Scientist: The target is a lipocalin-like domain-containing protein from Myroides, possibly just one domain of it: MRRLSVLLLICVFSLFYSCSNDDNSTEGKIEKEWIAFVQKHLIGDWTPKSIEVKPLVGAPVFSTPYPNQPNCKSDILRFEKNFTGTFNQNSSDCQLKINKFKWNHRLGELIFTLENGLEVKAVLLKKSANNLVFAIPVIEIMPIIEKLYPQIVNVDPITLKLLHLKISLEK

The starting binder is an antibody Fv: VH: EVQLVESGGGLVQPGGSLRLSCAASGYTFTSYIMNWVRQAPGKGLEWVGWINTGNGKPTYAADFKRRFTFSLDTSKSTAYLQMNSLRAEDTAVYYCAKGLVSLSLTEPPEEVWGQGTLVTVSS VL: DIQLTQSPSSLSASVGDRVTITCSASQDIYKELNWYQQKPGKAPKVLIYFATTLASGVPSRFSGSGSGTDFTLTISSLQPEDFATYYCQQDSENTFTFGQGTKVEIK

Predicted starting complex, target first:
């Protein structure tokens, strides 16, 4: 019962991944394409291009070009092979602030661990060799948003659960 | 109570033009996206596009970009759909629909559709 | 443009039956897919958004599943008021498209 129960639980949890080792299955093909994307394309430097606030259904409620500092180099999101990364952000005087993070991935998701320990789960809505779109549920980043934008308390609680932040990047 | 009332449908000859109206009441008109959706008799739903009622910026489905134009009269809480160069396949019931989430984010989510107005394109 | 293909186009079922409707997208749209119900002579109403989230006031016999390109709407025990046409609808890439619809009829 003890070891069999643990093995049964592992098999049950594995059903979300499939217990199949068939690389030609639909799940196996999707996983192979994801791993190829991470290895071949995700690693490197990405330039943020736009930010949107969008409900889970319907049109975006806010959209803006990414606010790079005028007369400075573009901000850069960098992924390294060793599961570290940086967000290189210019201040108004073009001094570079390098914000470090750790990252991990699973099928279709990136998990960022920020320097303060906060984990942020981002879902990839679009990925290619030179285009990347993340979605981050607003609720996942509320500790950050509440500090930066206290007026968030005026957002309807049901509406808040429907919102995500979409960030578009180019290589 | 939130209500949307479409009007301006009717019979028009091929090649003609028609302007539909969507009169909104019971909410802040400029706080919500307005969608246009059509349905040919006995057929499925087809999205025509939307307009951001706060800034007037339209987005059209590709098939309608050249012949259909959205506009607003915010003083009358009314959205307009101008249809030009009409074809027999444009025969449909045309709906307006208020988006689910307010642009101000301060109101509970609610999607509302109008009753539709019939456009018939026939010689 | 993202195309959505529903299956079947129509089905006949009895009260109490389990009904399954599928929707396939022409490209990966993650979970940016919604399900609508339309009864004759009425405007459509949203049942499910973001593939799996039940809209307010929708009975729990409705459920949605899927991500990527393949999505399913399930009615666990069909009721008399559920005879209607069902549409999937995508809202990826700031455009919307509808599937062609699935009519659910009394057997």
């Amino acid at each position: 019962m003890r070891r069999l129960s643990v093995l049964l639980l592992i098999c049950v949890f594995s059903l979300f991944y499939s217990c199949s080792n068939d690389d030609n299955s639909t799940e196996g093909k999707i996983e192979k394409e994801w791993i190829a994307f991470v290895q071949k394309h995700l690693i490197g430097d990405w330039t943020p291009k736009s930010i949107e606030v969008k409900p889970l259904v319907g049109a975006p409620v806010f959209s803006t070009p990414y606010p790079n500092q005028p007369n400075c180099k573009s901000d850069i999101l960098r992924f390294e092979k060793n599961f570290t990364g940086t967000f290189n952000q210019n201040s108004s005087d073009c001094q570079l602030k390098i914000n470090k993070f750790k990252w991990n991935h699973r099928l279709g998701e990136l998990i960022f661990t920020l320097e303060n320990g906060l984990e942020v789960k981002a879902v990839l809505l679009k990925k290619s060799a030179n285009n990347l779109v993340f979605a981050i549920p607003v609720i996942e980043i509320m500790p950050i948003i509440e500090k930066l934008y206290p007026q968030i308390v005026n957002v309807d609680p049901i509406t808040l659960k429907l919102l995500h932040l979409k960030i578009s990047l180019e290589k | 109570e939130v209500q949307l009332v479409e009007s301006g449908g009717g019979l028009v000859q091929p090649g003609g033009s028609l302007r539909l109206s969507c009169a909104a009441s019971g909410y802040t008109f400029t706080s919500y996206i307005m969608n246009w959706v059509r349905q040919a008799p006995g057929k499925g739903l087809e999205w025509v596009g939307w307009i951001n009622t706060g800034n007037g910026k339209p987005t059209y489905a590709a098939d309608f970009k050249r012949r259909f134009t959205f506009s607003l009269d915010t003083s009358k809480s009314t959205a307009y759909l101008q249809m030009n160069s009409l074809r027999a396949e444009d025969t449909a019931v045309y709906y307006c629909a208020k988006g689910l989430v307010s642009l101000s984010l301060t109101e509970p989510p609610e999607e509302v559709w109008g009753q539709g107005t019939l456009v018939t394109v026939s010689s | 443009d993202i195309q959505l293909t529903q299956s079947p186009s129509s089905l006949s079922a009895s009260v109490g039956d389990r009904v399954t409707i599928t929707c396939s997208a022409s490209q990966d749209i993650y979970k940016e897919l919604n399900w609508y119900q339309q009864k004759p002579g009425k405007a459509p109403k949203v049942l499910i958004y973001f593939a799996t989230t039940l809209a307010s006031g929708v009975p729990s016999r409705f459920s949605g599943s899927g991500s990527g390109t393949d999505f399913t709407l399930t009615i666990s025990s069909l009721q008399p008021e559920d005879f209607a046409t069902y549409y999937c609808q995508q809202d990826s890439e700031n455009t919307f498209t509808f599937g062609q619809g699935t009519k659910v009829e009394i057997k």

Where do they meet?

Colleague: The site includes a strand and loop running from target E52 to V61, strand residues such as L125 and K166, and a largely helical stretch from N154 to L162. All structures and binding outcomes here are computed by a prediction model, not measured. Numbering is sequential along each chain, and antibody residues are marked heavy or light.

Scientist: What does Y to M at position 49, in the light framework, do?

Colleague: Predicted affinity increases greatly, and this variant becomes the parent. The tyrosine lies against target L56, V57 and L162, while methionine keeps only L56 and V57. Elsewhere, light F50 gains contact with target H164, light T53 reaches target L56, and the light D91 backbone hydrogen-bonds to target K54. A slimmer, flexible side chain may let its neighbours settle around this hydrophobic patch.

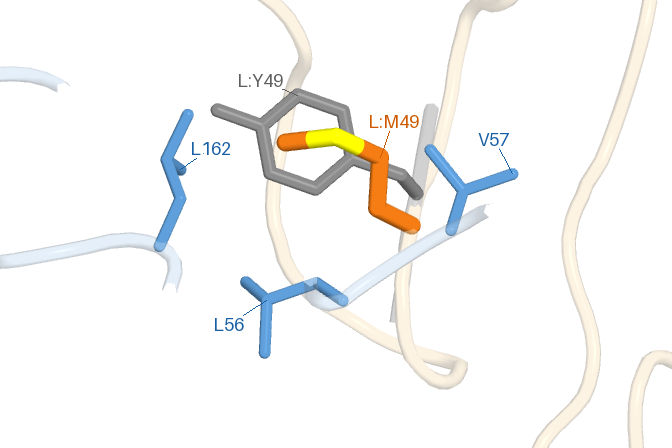
Light Y to M at position 49 beside target L56, V57 and L162, with the old side chain gray, the new one orange and target residues blue. Dashes in these pictures mark polar contacts in a single prediction; a bond that most other predictions lack is treated as absent in the text.

Scientist: And Y to D at position 30, in light CDR1?

Colleague: Computed binding goes down sharply, so the parent stays. The tyrosine rests on target L124, L125 and K126, but with aspartate the model cannot place the antibody reliably. A short, charged group may be costly beside those leucines, although there are no dependable new contacts to check that against.

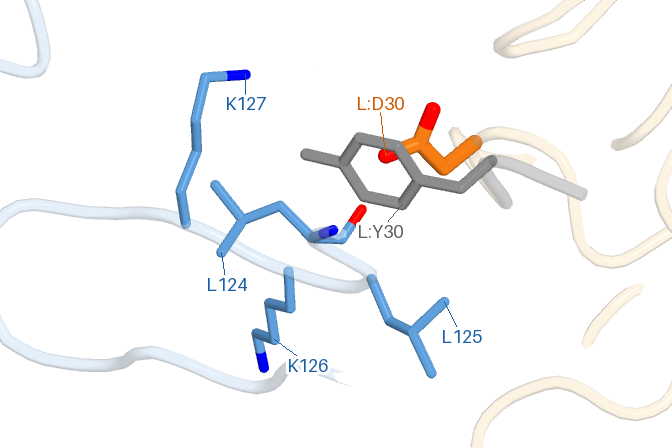
Light Y to D at position 30, overlaid on the parent's pose, with target L124, L125, K126 and K127.

Scientist: What about S to P at position 102, in heavy CDR3?

Colleague: Predicted affinity is about level, and serine stays. It only grazes target V61, and proline grazes V61 and T159. Heavy V101 shifts from target T159 to L162, heavy L105 loses target T159, and the light D91 backbone bond disappears. The rearrangement brings no apparent net benefit.

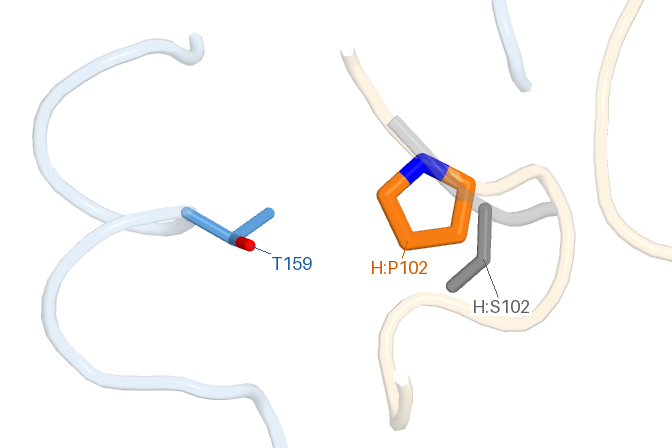
Heavy S to P at position 102, with target T159.

Scientist: In the same loop, how does E to K at position 107 fare?

Colleague: Computed binding hardly moves, and the change is not kept. Either residue hydrogen-bonds to target T159 through its own backbone, which probably explains why reversing the charge is tolerated. Target K54 loses its salt bridge to light E32 and its bond to the light D91 backbone, without evident cost.

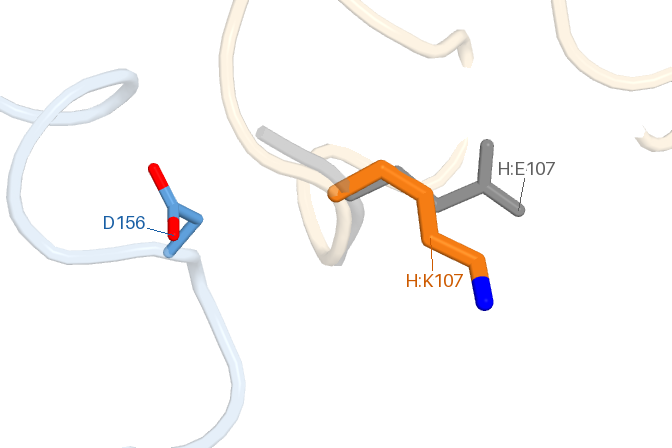
Heavy E to K at position 107, with target D156.

Scientist: What follows from G to D at position 99, also in heavy CDR3?

Colleague: The modelled interface improves, making this the new parent. Glycine has no steady target contact, whereas aspartate hydrogen-bonds to the backbone of target A59. A carboxylate is a good partner for a backbone NH, so it plausibly anchors this target loop. Meanwhile heavy V101 trades target T159 for L162, and light N94 loses its hydrogen bond to target E52.

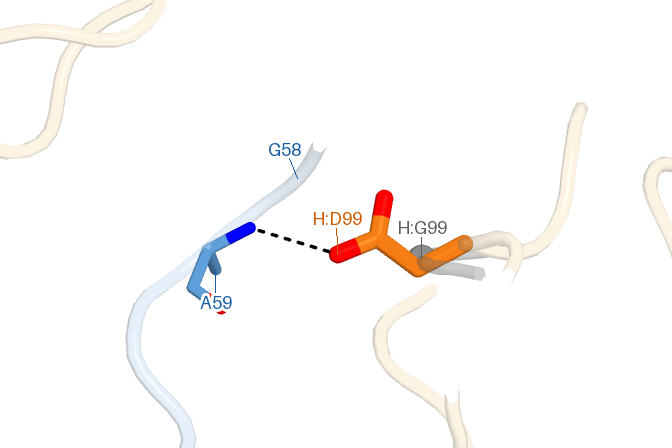
Heavy G to D at position 99, with target G58 and A59.

Scientist: And P to R at position 108 of that loop?

Colleague: That variant is far less likely to bind, by the model, and is dropped. Proline sits against target D156, while arginine only brushes D156 and I158. The opposite charges yield no salt bridge. Proline's compact ring and restricted backbone may be what fits the loop to this surface.

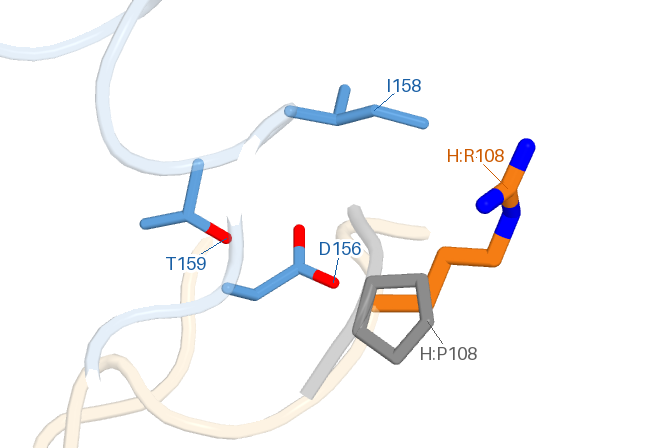
Heavy P to R at position 108, with target D156, I158 and T159.

Scientist: What happens with L to A at position 103, in heavy CDR3?

Colleague: Predicted affinity holds about steady, and the parent is retained. Leucine makes only glancing contact with target P60 and V61, and alanine still skims V61. There seems to be little packing to lose.

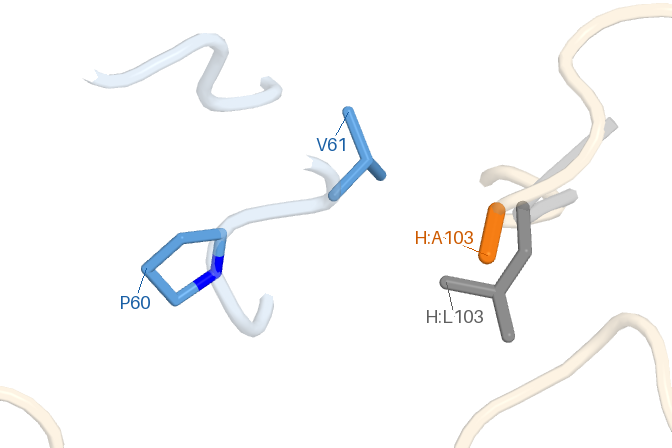
Heavy L to A at position 103, with target P60 and V61.

Scientist: How about W to L at position 50, in heavy CDR2?

Colleague: By the model, it is about as likely to bind as the parent, which stays. Tryptophan touches target A59, and leucine has no consistent contact. Despite its size, the ring apparently contributes little.

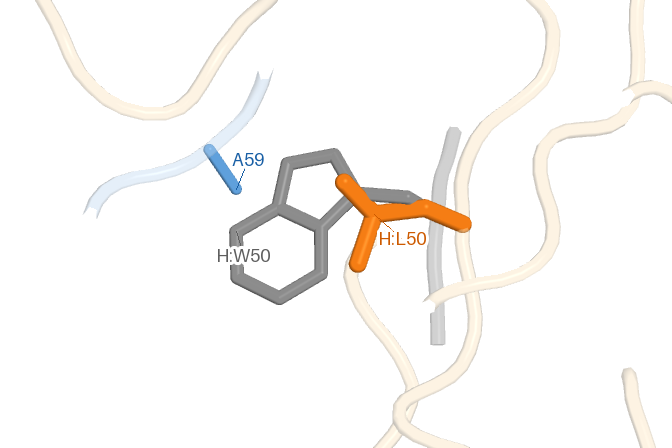
Heavy W to L at position 50, with target A59.

Scientist: What does T to M at position 53, in light CDR2, give?

Colleague: Predicted affinity decreases, so threonine remains. It packs against target L56, whereas the longer methionine contacts target L162 instead. Heavy V101 moves from target L162 to T159, and light Y30 exchanges target K126 for V123. Light E32 gains target L125 but loses its salt bridge to K54. That bridge is also lost in the neutral heavy 107 variant, so the shifted packing seems the likelier cause.

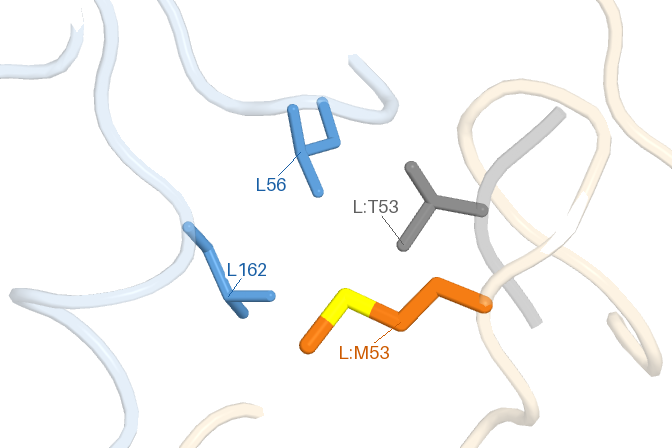
Light T to M at position 53, with target L56 and L162.

Scientist: And P to Q at position 109, in heavy CDR3?

Colleague: The modelled interface deteriorates badly, and the change is discarded. Proline nestles against target I158 and L162. Glutamine keeps both, adds packing on target T159, and hydrogen-bonds to T159 and the I158 backbone. However, heavy L105 loses its backbone bond with target D156, heavy E107 loses its bond to target T159, and heavy P108 comes off target D156. The local gains seem to come at the expense of the whole loop's fit.

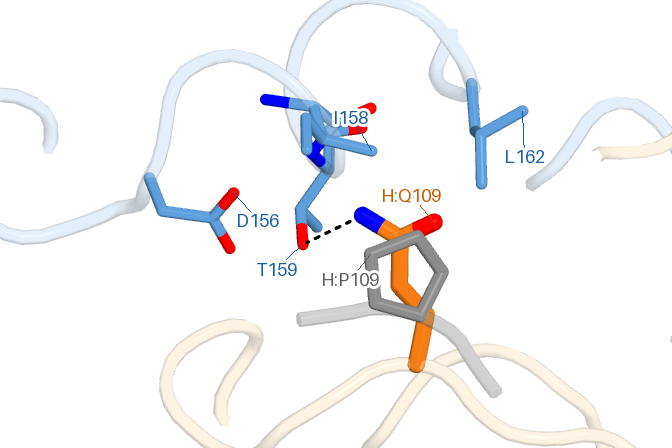
Heavy P to Q at position 109, with target D156, I158, T159 and L162.

Scientist: What about P to Y at position 109 of the heavy chain?

Colleague: Computed binding goes down steeply, and proline stays. Its packing on target I158 and L162 gives way to a pose too uncertain to interpret. Since both an amide and an aromatic side chain fare poorly, proline's control of loop shape is probably what matters.

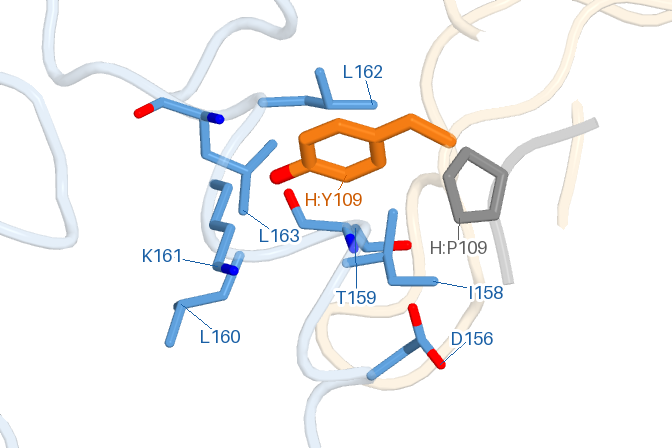
Heavy P to Y at position 109, overlaid on the parent's pose, with target D156 and I158 through L163.

Scientist: How does N to L at position 94, in light CDR3, turn out?

Colleague: There is a large decrease in predicted affinity, so the parent stands. Asparagine lies against target P60, which leucine scarcely reaches. The hydrogen bond to target E52 is already absent in the parent, so its loss cannot be the reason. The contacts alone do not explain so large a drop.

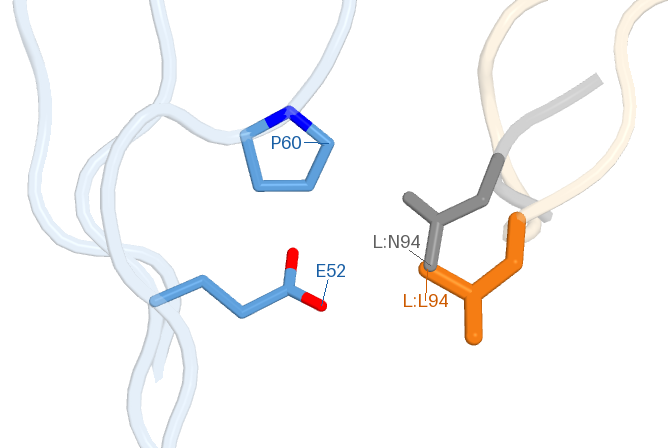
Light N to L at position 94, with target E52 and P60.

Scientist: And K to D at position 57, in heavy CDR2?

Colleague: Computed binding is essentially unchanged, and lysine is kept. Neither residue makes steady contact with the target, so the charge is probably too remote to matter.

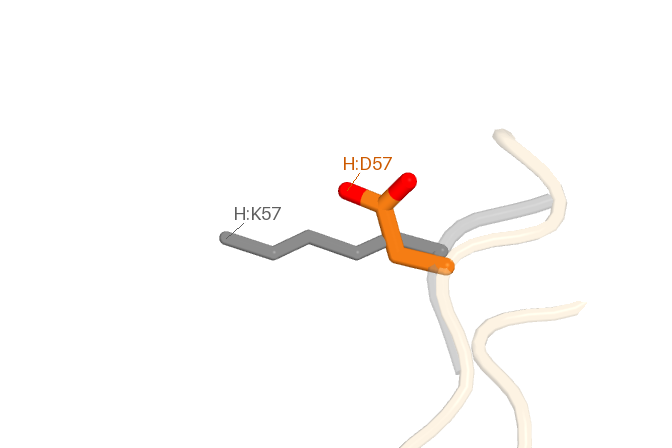
Heavy K to D at position 57, with no target residue near enough to draw.

Scientist: What does Y to Q at position 30, in light CDR1, do?

Colleague: Predicted affinity stays much the same, and tyrosine remains. In this parent it contacts target L125, K126 and K166, while glutamine lies on target L124 and L125. Light E32 gains target L125, light N94 regains its bond to target E52, and the light D91 backbone lets go of target K54. An aromatic ring thus appears unnecessary, and aspartate's trouble may be its charge or shorter reach.

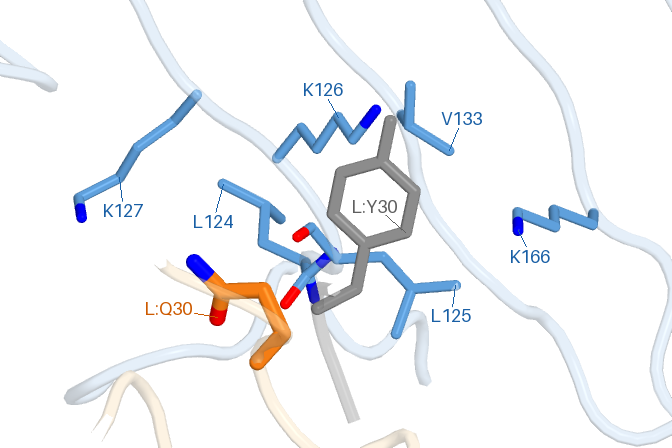
Light Y to Q at position 30, with target L124 through K127, V133 and K166.

Scientist: Which design is best overall?

Colleague: The one carrying light Y to M at position 49 and heavy G to D at position 99: VH: EVQLVESGGGLVQPGGSLRLSCAASGYTFTSYIMNWVRQAPGKGLEWVGWINTGNGKPTYAADFKRRFTFSLDTSKSTAYLQMNSLRAEDTAVYYCAKDLVSLSLTEPPEEVWGQGTLVTVSS VL: DIQLTQSPSSLSASVGDRVTITCSASQDIYKELNWYQQKPGKAPKVLIMFATTLASGVPSRFSGSGSGTDFTLTISSLQPEDFATYYCQQDSENTFTFGQGTKVEIK

By the model, it is far more likely to bind than the start, though confidence in its interface is moderate.

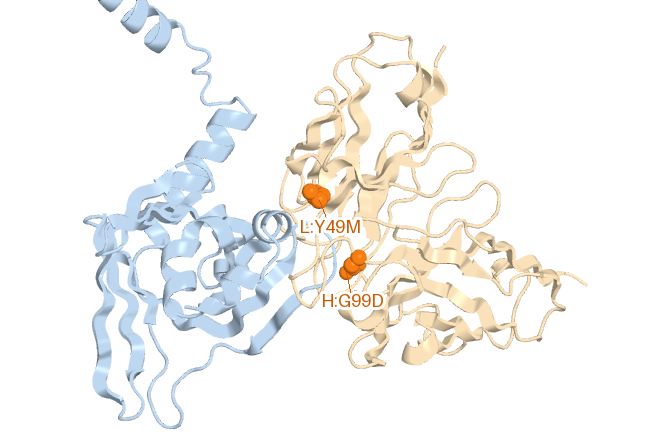
The whole final complex, with the target pale blue, the binder pale orange and side chains that differ from the start as orange spheres.

Scientist: So what does this target want from a binder?

Colleague: The predictions favor close packing around target L56 and V57, with flexible methionine at light 49 and small threonine at light 53, plus aspartate at heavy 99 to bond with the target A59 backbone. They also favor prolines at heavy 108 and 109, against target D156, I158 and L162, and asparagine at light 94, against target P60. Light 30 accepts uncharged tyrosine or glutamine beside target L125.

Hydrophobic heavy L100, V101 and L105 and light F50 supply further packing, while acidic light E32 and D91 pair with target K54, and E32 also with target K166. No variant tests those positions directly.

The changes at heavy 50, 57, 102, 103 and 107 make little modelled difference. The predictions disfavor aspartate at light 30, methionine at light 53, leucine at light 94 and replacing either proline, even when the new side chain makes more contacts of its own.